Mutating a minibinder against a bacterial Rrf2 family regulator

The target was a bacterial transcriptional regulator of the Rrf2 family.

Target sequence: MKISAQEEYGLRILIRIAGCKSATGMSIPQLSEAEGLSQTYVAKLTRLMRIEGFINSTPGNKGGYVLARPAETIVINQVLKALGGTMFDKEFCGFHAGNMNLCTHSVDCSARSLWQLIQYTLDQMLDKVTLHDLVNTEKESGKILASKFFI

Starting minibinder sequence: QYYSEEEDEQEFRAIARDLRYALQYAEEARRSGGSASEEEEAAAFDREEIIEIFSELAEVRRRLGASGSPLFDEVDRVYRELKEELADYLRESQ

A model of the two together, with the target as the first chain:
């Protein structure tokens, strides 16, 4: 079970934008410098997040990005799905079905029940986390998350 | 109405920016040869994506032209520049 690079870096960029106090937000060159990513990779990530409605471009020659809505309303599960899709969706069996590329309902598959439970559990947890919970120091975000999940 | 023109102009600029970064990367990748890191591969806009971004740009240009926006002349100039850059990309990537 693996978080993709696109999920990781996209989330880090979104957190950066959320933490920026400037009304013009952060530009692609600023985000590139801050995260050590190429400007083209940042452009790909900001495009995806703009299309998905998490950020807006600001006017002006330098062009920056700001959150499209309050951080409290940006659910992390939706951000991760936009960046990388659902980890155990109905296409999952298709990618792992071997040479026949089959995972049919005519095959009773207990492993599929396990994957569905895992996905449900992830969705239940991640639907409770907002971008606001993550715009803090690592220590503060850890406290917020622990309090939400009794850990 | 005024709000819609301003939003369309901002949208056009954002799409144009995306397209410029995508075409610049494709040109740099072509000049560097075929060896790419995992990050470079993840950053790549493929041919279909680049065509899609241009289609989006064309649609916003169309809306600004249909509304009679005073911004259309500048938008059309940028559009034509990017259309020429796209044509070069498509020719070189065949």
């Amino acid at each position: 079970m693996k978080i993709s690079a696109q999920e990781e870096y996209g989330l880090r960029i979104l957190i950066r934008i959320a933490g920026c106090k400037s009304a013009t937000g952060m530009s692609i060159p600023q985000l590139s410098e801050a995260e050590g990513l190429s400007q083209t990779y940042v452009a790909k990530l900001t495009r995806l997040m703009r299309i998905e409605g998490f950020i807006n471009s600001t006017p002006g020659n330098k062009g920056g990005y700001v959150l499209a809505r309050p951080a409290e309303t940006i659910v992390i599960n939706q951000v991760l799905k936009a960046l990388g899709g659902t980890m155990f969706d109905k296409e999952f069996c298709g990618f792992h079905a071997g040479n026949m590329n089959l995972c049919t309902h005519s095959v009773d598959c207990s492993a599929r029940s396990l994957w569905q439970l895992i996905q449900y559990t992830l969705d239940q947890m991640l639907d409770k986390v907002t971008l606001h919970d993550l715009v803090n120091t690592e220590k503060e975000s850890g406290k917020i998350l622990a309090s939400k999940f009794f850990i | 109405q005024y709000y819609s023109e301003e939003e369309d102009e901002q949208e056009f600029r954002a799409i144009a920016r995306d397209l410029r970064y995508a075409l610049q990367y494709a040109e740099e990748a072509r000049r560097s040869g075929g060896s790419a890191s995992e990050e470079e591969e993840a950053a790549a806009f493929d041919r279909e994506e680049i065509i899609e971004i241009f289609s989006e740009l064309a649609e916003v240009r169309r809306r600004l032209g249909a509304s009679g926006s005073p911004l259309f002349d500048e938008v059309d100039r940028v559009y034509r520049e990017l259309k020429e850059e796209l044509a070069d990309y498509l020719r070189e990537s065949q």

Every structure and every outcome described here was predicted by computation, and none was measured.

The first round introduced Ala43Met and Ile53Glu into the starting design, where Ala43 in helix 2 rested against target Tyr41 and Ile53 in helix 3 lay against target Arg47. Predicted affinity was far lower. Met43 still met Tyr41, and Glu53 formed salt bridges with target Arg47 and Arg50, but binder Asp18 lost its hold on Arg47. The new carboxylate may have competed with an existing partner, although a cost from the methionine could not be excluded.

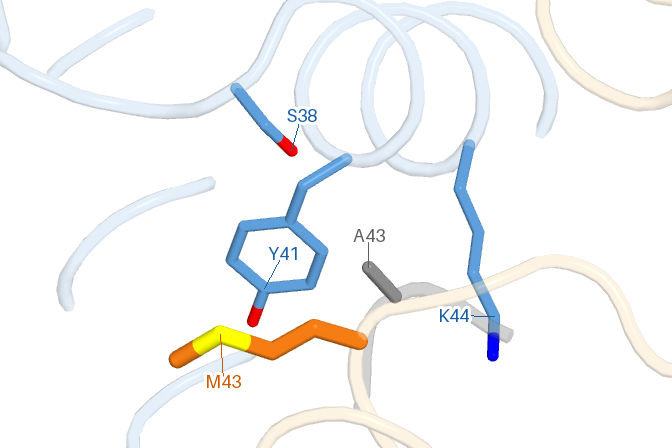
Ala43Met near target Ser38, Tyr41 and Lys44, with the old side chain in gray, the new one in orange and target residues in blue. Each close-up shows one of several predicted models, with close polar atoms joined by dashes; a bond that most other predictions lack is treated as absent in the text.

The second round paired Ala42Ile with Ile53Asp, again in the starting design. Ala42 touched target Tyr41 and hydrogen-bonded through its backbone to target Lys44, while Ile53 flanked target Arg47. The pair was expected to reduce affinity. Ile42 kept the alanine's contacts and Asp53 paired with Arg47, but binder Asp18 and Glu56 both lost their salt bridges to that arginine. An added acid again seemed to displace established interactions.

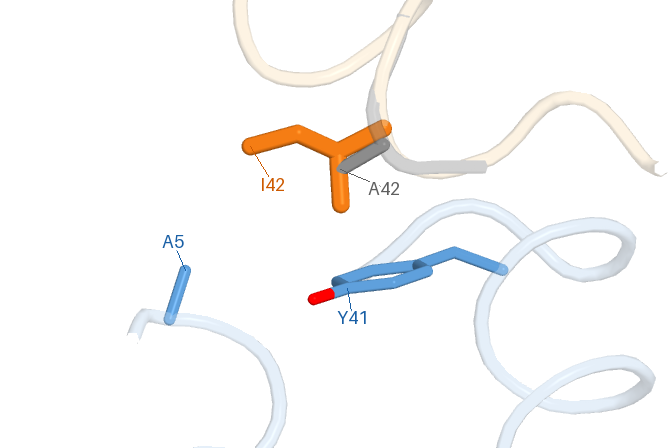
Ala42Ile with target Ala5 and Tyr41.

Round three made Gln10Asn and Gln24Arg in helix 1. Gln10 lay against target Pro59, and Gln24 had no persistent partner on the target. The modelled interaction got stronger, and this variant became the running best. Asn10 stayed against Pro59 and Arg24 made no lasting contact, so the contacts did not explain the gain.

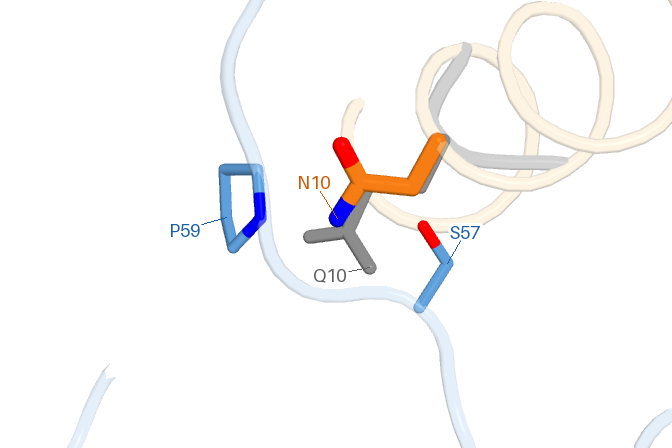
Gln10Asn beside target Ser57 and Pro59.

Round four combined Glu11Gln, Asp18Trp and Ala43Phe. Glu11 only grazed target Arg50, Asp18 formed salt bridges with target Arg47 and Arg50, and Ala43 adjoined target Tyr41. These mutations were expected to hurt greatly, and the binder could no longer be placed reliably. Replacing an acid between two arginines with a bulky, uncharged indole was a plausible cause, though it was not tested alone.

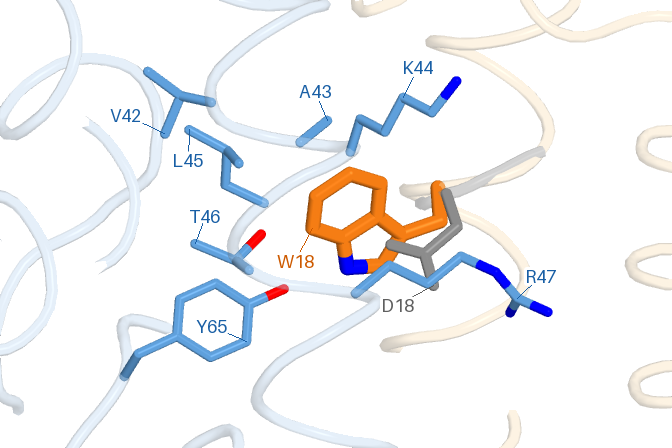
Asp18Trp, laid onto the earlier design's pose, among target residues Val42 to Arg47 and Tyr65.

Ile15Trp, Arg17Tyr and Ala43Leu followed in round five. Ile15 brushed target Arg50, Arg17 lay on target Ile28 and hydrogen-bonded to target Ser57 and Tyr65, and Ala43 sat by target Tyr41. Predicted affinity was much lower, and the binding mode was uncertain. Each round with a large hydrophobic residue at binder position 43 had now fared badly, but other mutations could have been responsible every time.

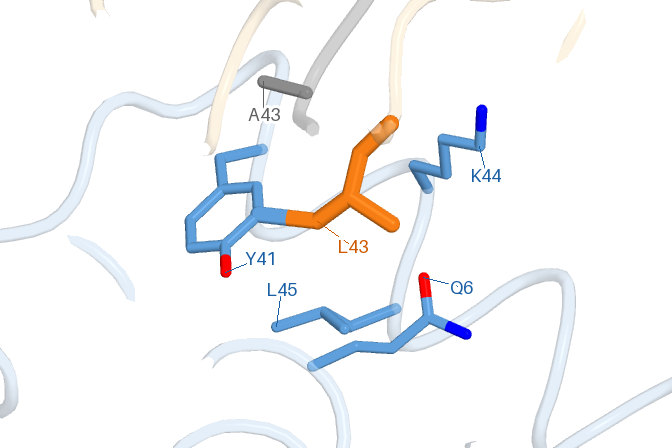
Ala43Leu near target Gln6, Tyr41, Lys44 and Leu45.

Round six brought together Tyr25Gly, Ala43Gln and Asp73Ala. Tyr25 leaned on target Thr40, Ala43 on target Tyr41, and Asp73 in helix 4 had no regular contact with the target. The combination was expected to enhance affinity and was carried forward as the running best. Gln43 remained against Tyr41, while Gly25 hardly reached Thr40. Binder Tyr21 traded its hydrogen bond to target Gln39 for a backbone hydrogen bond with Thr40, and binder Phe45 gained contact with the target's Ala43. Removing the Tyr25 ring may have let these aromatic residues settle more closely, but no mutation could be credited individually.

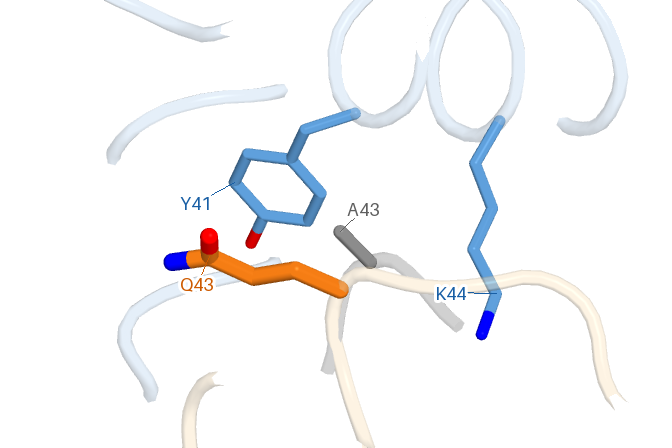
Ala43Gln with target Tyr41 and Lys44.

In round seven the mutations were Ala42Val, Glu52Ser and Ile53Ala. Ala42 made its backbone hydrogen bond to target Lys44, Glu52 skimmed target Arg47, and Ile53 lay firmly against the same arginine. The modelled interaction got weaker. Val42 preserved the hydrogen bond and Ser52 remained marginal, but Ala53 scarcely reached Arg47. Lost packing against the arginine's long side chain was the likeliest explanation.

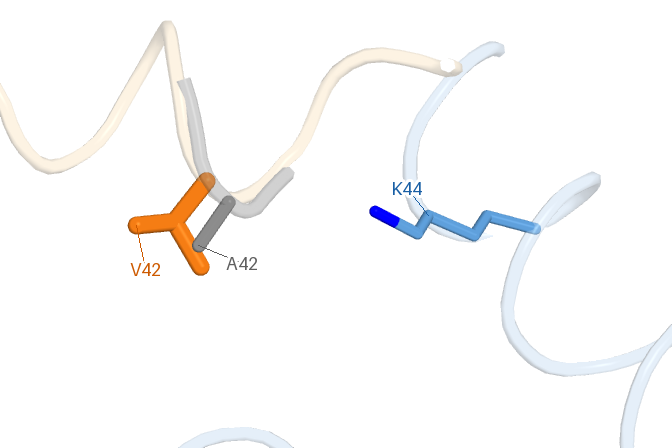
Ala42Val next to target Lys44.

Round eight tested Asn10Ile and Glu49Gln. In the running best, Asn10 touched target Pro59 and also hydrogen-bonded to the backbone of target Ser57, while Glu49 formed a salt bridge with target Lys44. Predicted affinity was about the same, so neither mutation was kept. Ile10 nestled against Ser57 and Pro59, and Gln49 retained only a faint contact with Lys44. Either the lost polar interactions mattered little or the new packing compensated for them.

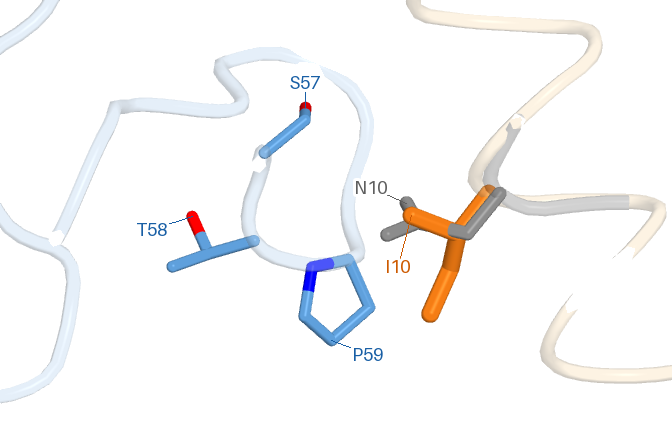
Asn10Ile alongside target Ser57, Thr58 and Pro59.

Round nine made Tyr2Glu in helix 1 and Leu86Tyr in helix 4, at positions that did not consistently touch the target. The modelled interaction was essentially unchanged, and the running best stood. Neither new residue engaged the target. The backbone hydrogen bond between binder Tyr21 and target Thr40 disappeared, which suggested that it was dispensable.

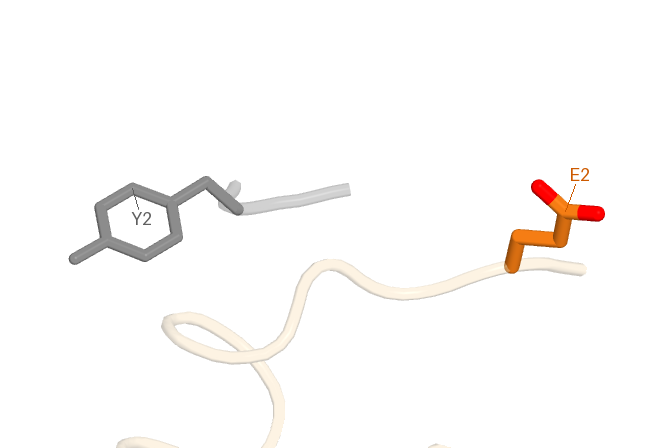
Tyr2Glu, with the old binder laid onto the new pose and no target residue close enough to be drawn.

Round ten applied Glu49Ile and Ile53Glu, replacing the salt-bridge partner of target Lys44 and the hydrophobic neighbour of target Arg47. This exchange was expected to reduce affinity sharply. Ile49 contacted target Thr40 and Lys44, Glu53 lay against Arg47 without a salt bridge, and the binder shifted. Binder Arg17 left target Ile28 and bonded to the backbone of target Thr58 and Gly60, while binder Arg13 and Ala14 lost target Asn61 and Arg50, respectively. Because removing the charge at position 49 had been tolerated, suspicion fell more on Glu53, although Ile49 may have contributed.

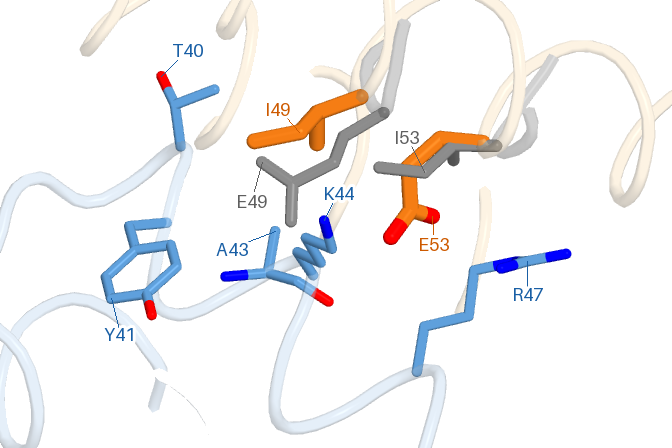
Glu49Ile and Ile53Glu near target Thr40, Tyr41, Ala43, Lys44 and Arg47, with the old binder laid onto the new pose.

Round eleven comprised Arg17Tyr, Asp18Glu and Arg24Gln. Arg17 contacted target Ile28 and Gly63 and hydrogen-bonded to target Ser57 and Tyr65, Asp18 bridged target Arg47 and Arg50, and Arg24 lightly touched target Gln39. The set was expected neither to help nor to hurt, and was not adopted. Tyr17 lay against Ile28, Gly63 and Tyr65 and bonded to the Ile28 backbone. Glu18 kept the salt bridges and added a hydrogen bond to Tyr65, and Gln24 bonded to Gln39. Tyrosine could evidently fill much of the arginine's role in this setting, making it a less likely sole cause of the loss in round five.

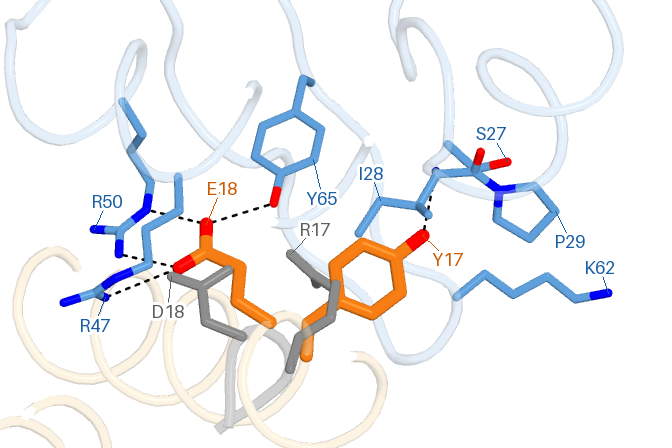
Arg17Tyr and Asp18Glu with target Ser27, Ile28, Pro29, Arg47, Arg50, Lys62 and Tyr65.

Ala14Gln and Glu52Leu made up round twelve. Ala14 sat against target Arg50, and Glu52 was at the fringe of target Arg47. The modelled interaction got much weaker. Gln14 hydrogen-bonded to target Ser57 and Tyr65, but binder Arg17 lost its bonds to those same residues, and binder Arg13 lost target Asn61. Leu52 had no stable contact. The longer side chain at position 14 probably intruded on the space Arg17 occupied.

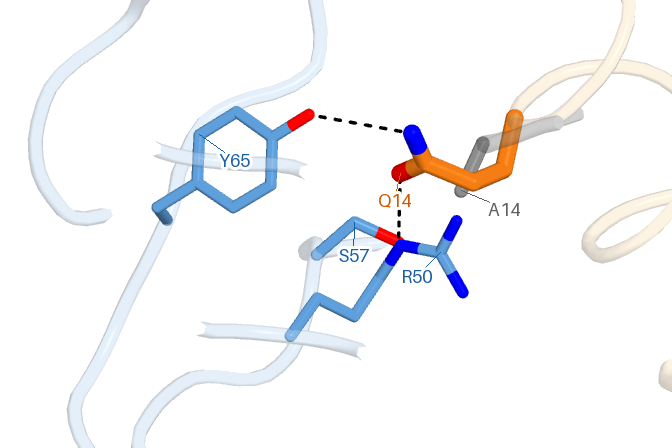
Ala14Gln among target Arg50, Ser57 and Tyr65.

Round thirteen made Arg24Lys and Gln43Ala, where Arg24 grazed target Gln39 and Gln43 rested on target Tyr41. Predicted affinity hardly moved, and the running best was retained. Both replacements made the same contacts as their predecessors. The neutral return to alanine suggested that Gln43 had not been the main source of the gain in round six.

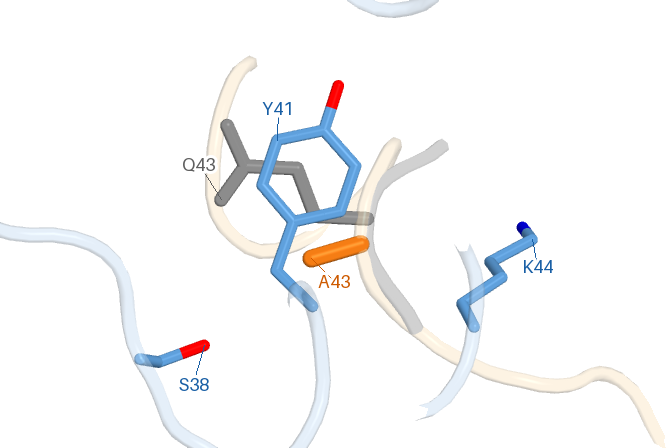
Gln43Ala near target Ser38, Tyr41 and Lys44.

Round fourteen altered two aromatic residues with Tyr21Val and Phe45Tyr. Tyr21 covered target Ile28, Gln39 and Ala43 and made a backbone hydrogen bond with target Thr40. Phe45, in the loop after helix 2, lay against target Thr40, Ala43, Lys44 and Arg47. The pair was expected to hurt severely, and no dependable arrangement of the complex emerged. Valine was probably too short to replace the ring, and an added hydroxyl may have suited the Phe45 site poorly, but the effects could not be separated.

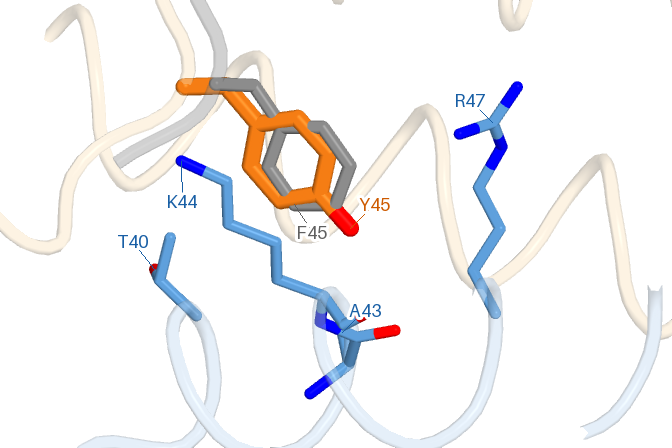
Phe45Tyr with target Thr40, Ala43, Lys44 and Arg47.

Round fifteen introduced Ala42Gln, Ala44Gln and Ile53Gln. Both alanines hydrogen-bonded through their backbones to target Lys44, and Ile53 bordered target Arg47. Predicted affinity was far lower. Gln53 still met Arg47, but Gln42 and Gln44 were disengaged, and binder Arg13 and Arg17 lost contacts in helix 1. Since isoleucine and valine at position 42 had preserved the backbone bond, size there seemed an insufficient explanation, and Gln44 or Gln53 may have disturbed the fit.

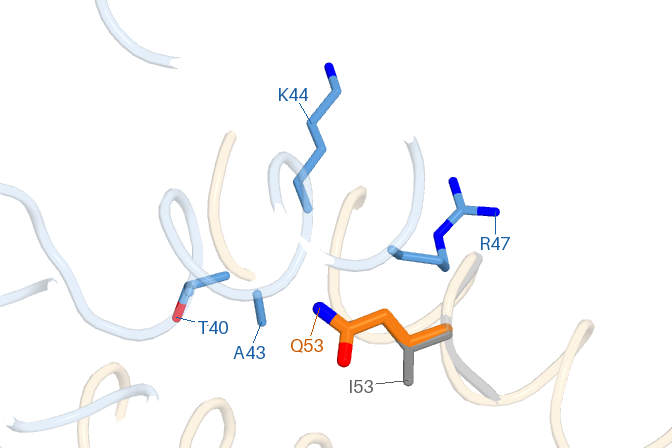
Ile53Gln near target Thr40, Ala43, Lys44 and Arg47, with the old binder laid onto the new pose.

Round sixteen combined Arg24Lys, Gln43Glu and Glu49Gln, at residues that respectively brushed target Gln39, rested on target Tyr41 and formed a salt bridge with target Lys44. No appreciable change in affinity was expected, and the mutations were set aside. Lys24 and Glu43 kept the earlier contacts, Gln49 only skimmed Lys44, and binder Arg13 lost its bond to target Asn61. The Glu49 salt bridge again appeared nonessential.

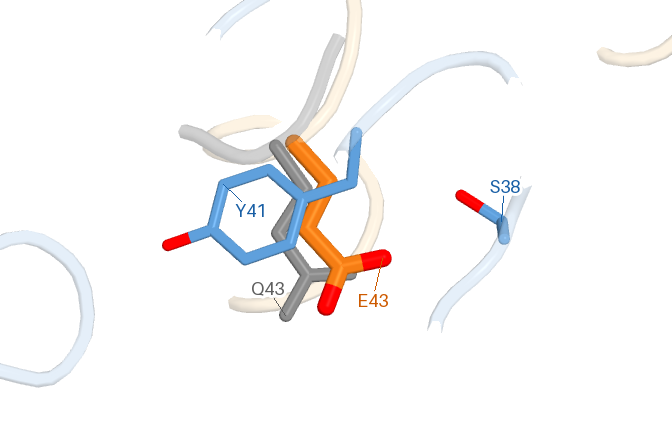
Gln43Glu beside target Ser38 and Tyr41.

Round seventeen made Asn10Ser, Phe45His and Ile53Glu. Asn10 engaged target Ser57 and Pro59, Phe45 spanned target Thr40, Ala43, Lys44 and Arg47, and Ile53 lay along Arg47. The modelled interaction got far weaker, leaving the binder's position unresolved. Making two neighbouring hydrophobic contacts polar probably cost more than the change at position 10, which had accepted varied side chains.

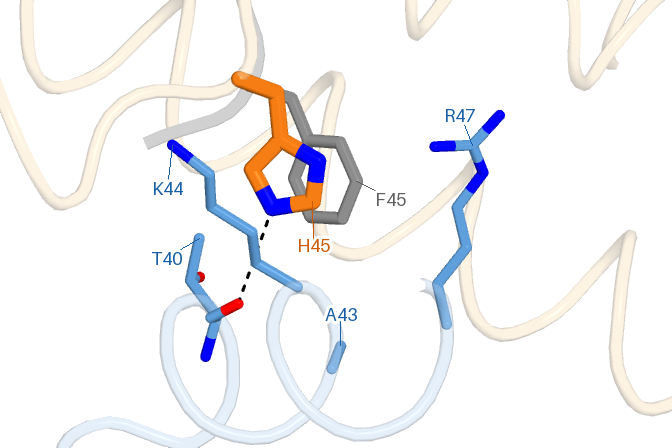
Phe45His with target Thr40, Ala43, Lys44 and Arg47.

The best design overall was the one from round six, which differed from the start by Gln10Asn, Gln24Arg, Tyr25Gly, Ala43Gln and Asp73Ala. Its predicted affinity was higher than that of the starting design, and its interface was modelled with confidence.

Final sequence: QYYSEEEDENEFRAIARDLRYALRGAEEARRSGGSASEEEEAQAFDREEIIEIFSELAEVRRRLGASGSPLFAEVDRVYRELKEELADYLRESQ

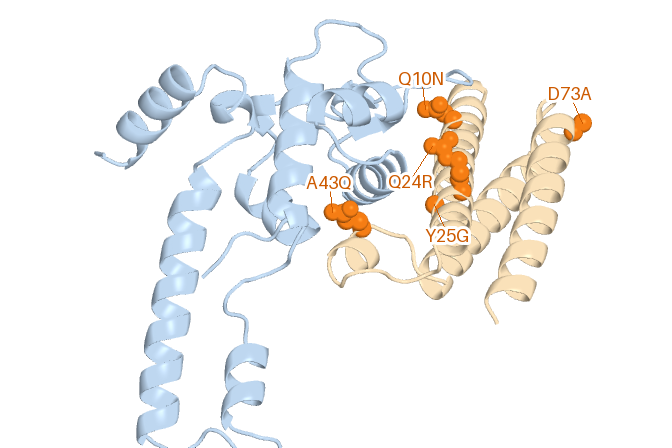
The final complex, with the target in pale blue, the binder in pale orange and the side chains that differ from the start as orange spheres.

Although every mutation was tested in company, the predictions favored a consistent interface. Aromatic rings at binder Tyr21 and Phe45 covered the target surface formed by Ile28 and the helix from Gln39 to Arg47, and hydrophobic Ile53 lay along target Arg47. An acid at binder position 18, either aspartate or glutamate, paired with target Arg47 and Arg50, with binder Glu56 also meeting Arg47. A small residue at position 14 left room for arginine, or possibly tyrosine, at position 17 to reach target Ile28 and Tyr65. The backbones of binder Ala42 and Ala44 held target Lys44.

The predictions allowed more freedom elsewhere in the binder, accepting asparagine or isoleucine at position 10, long polar residues at 24, glycine at 25, alanine, glutamine or glutamate at 43, and glutamine at 49. They disfavored designs with an acidic, polar or shortened residue at 53, bulk at 14 or 18, a large hydrophobic residue at 43, or replacements for Tyr21 and Phe45. Above all, they did not reward new salt bridges or hydrogen bonds that took a target residue away from an existing partner.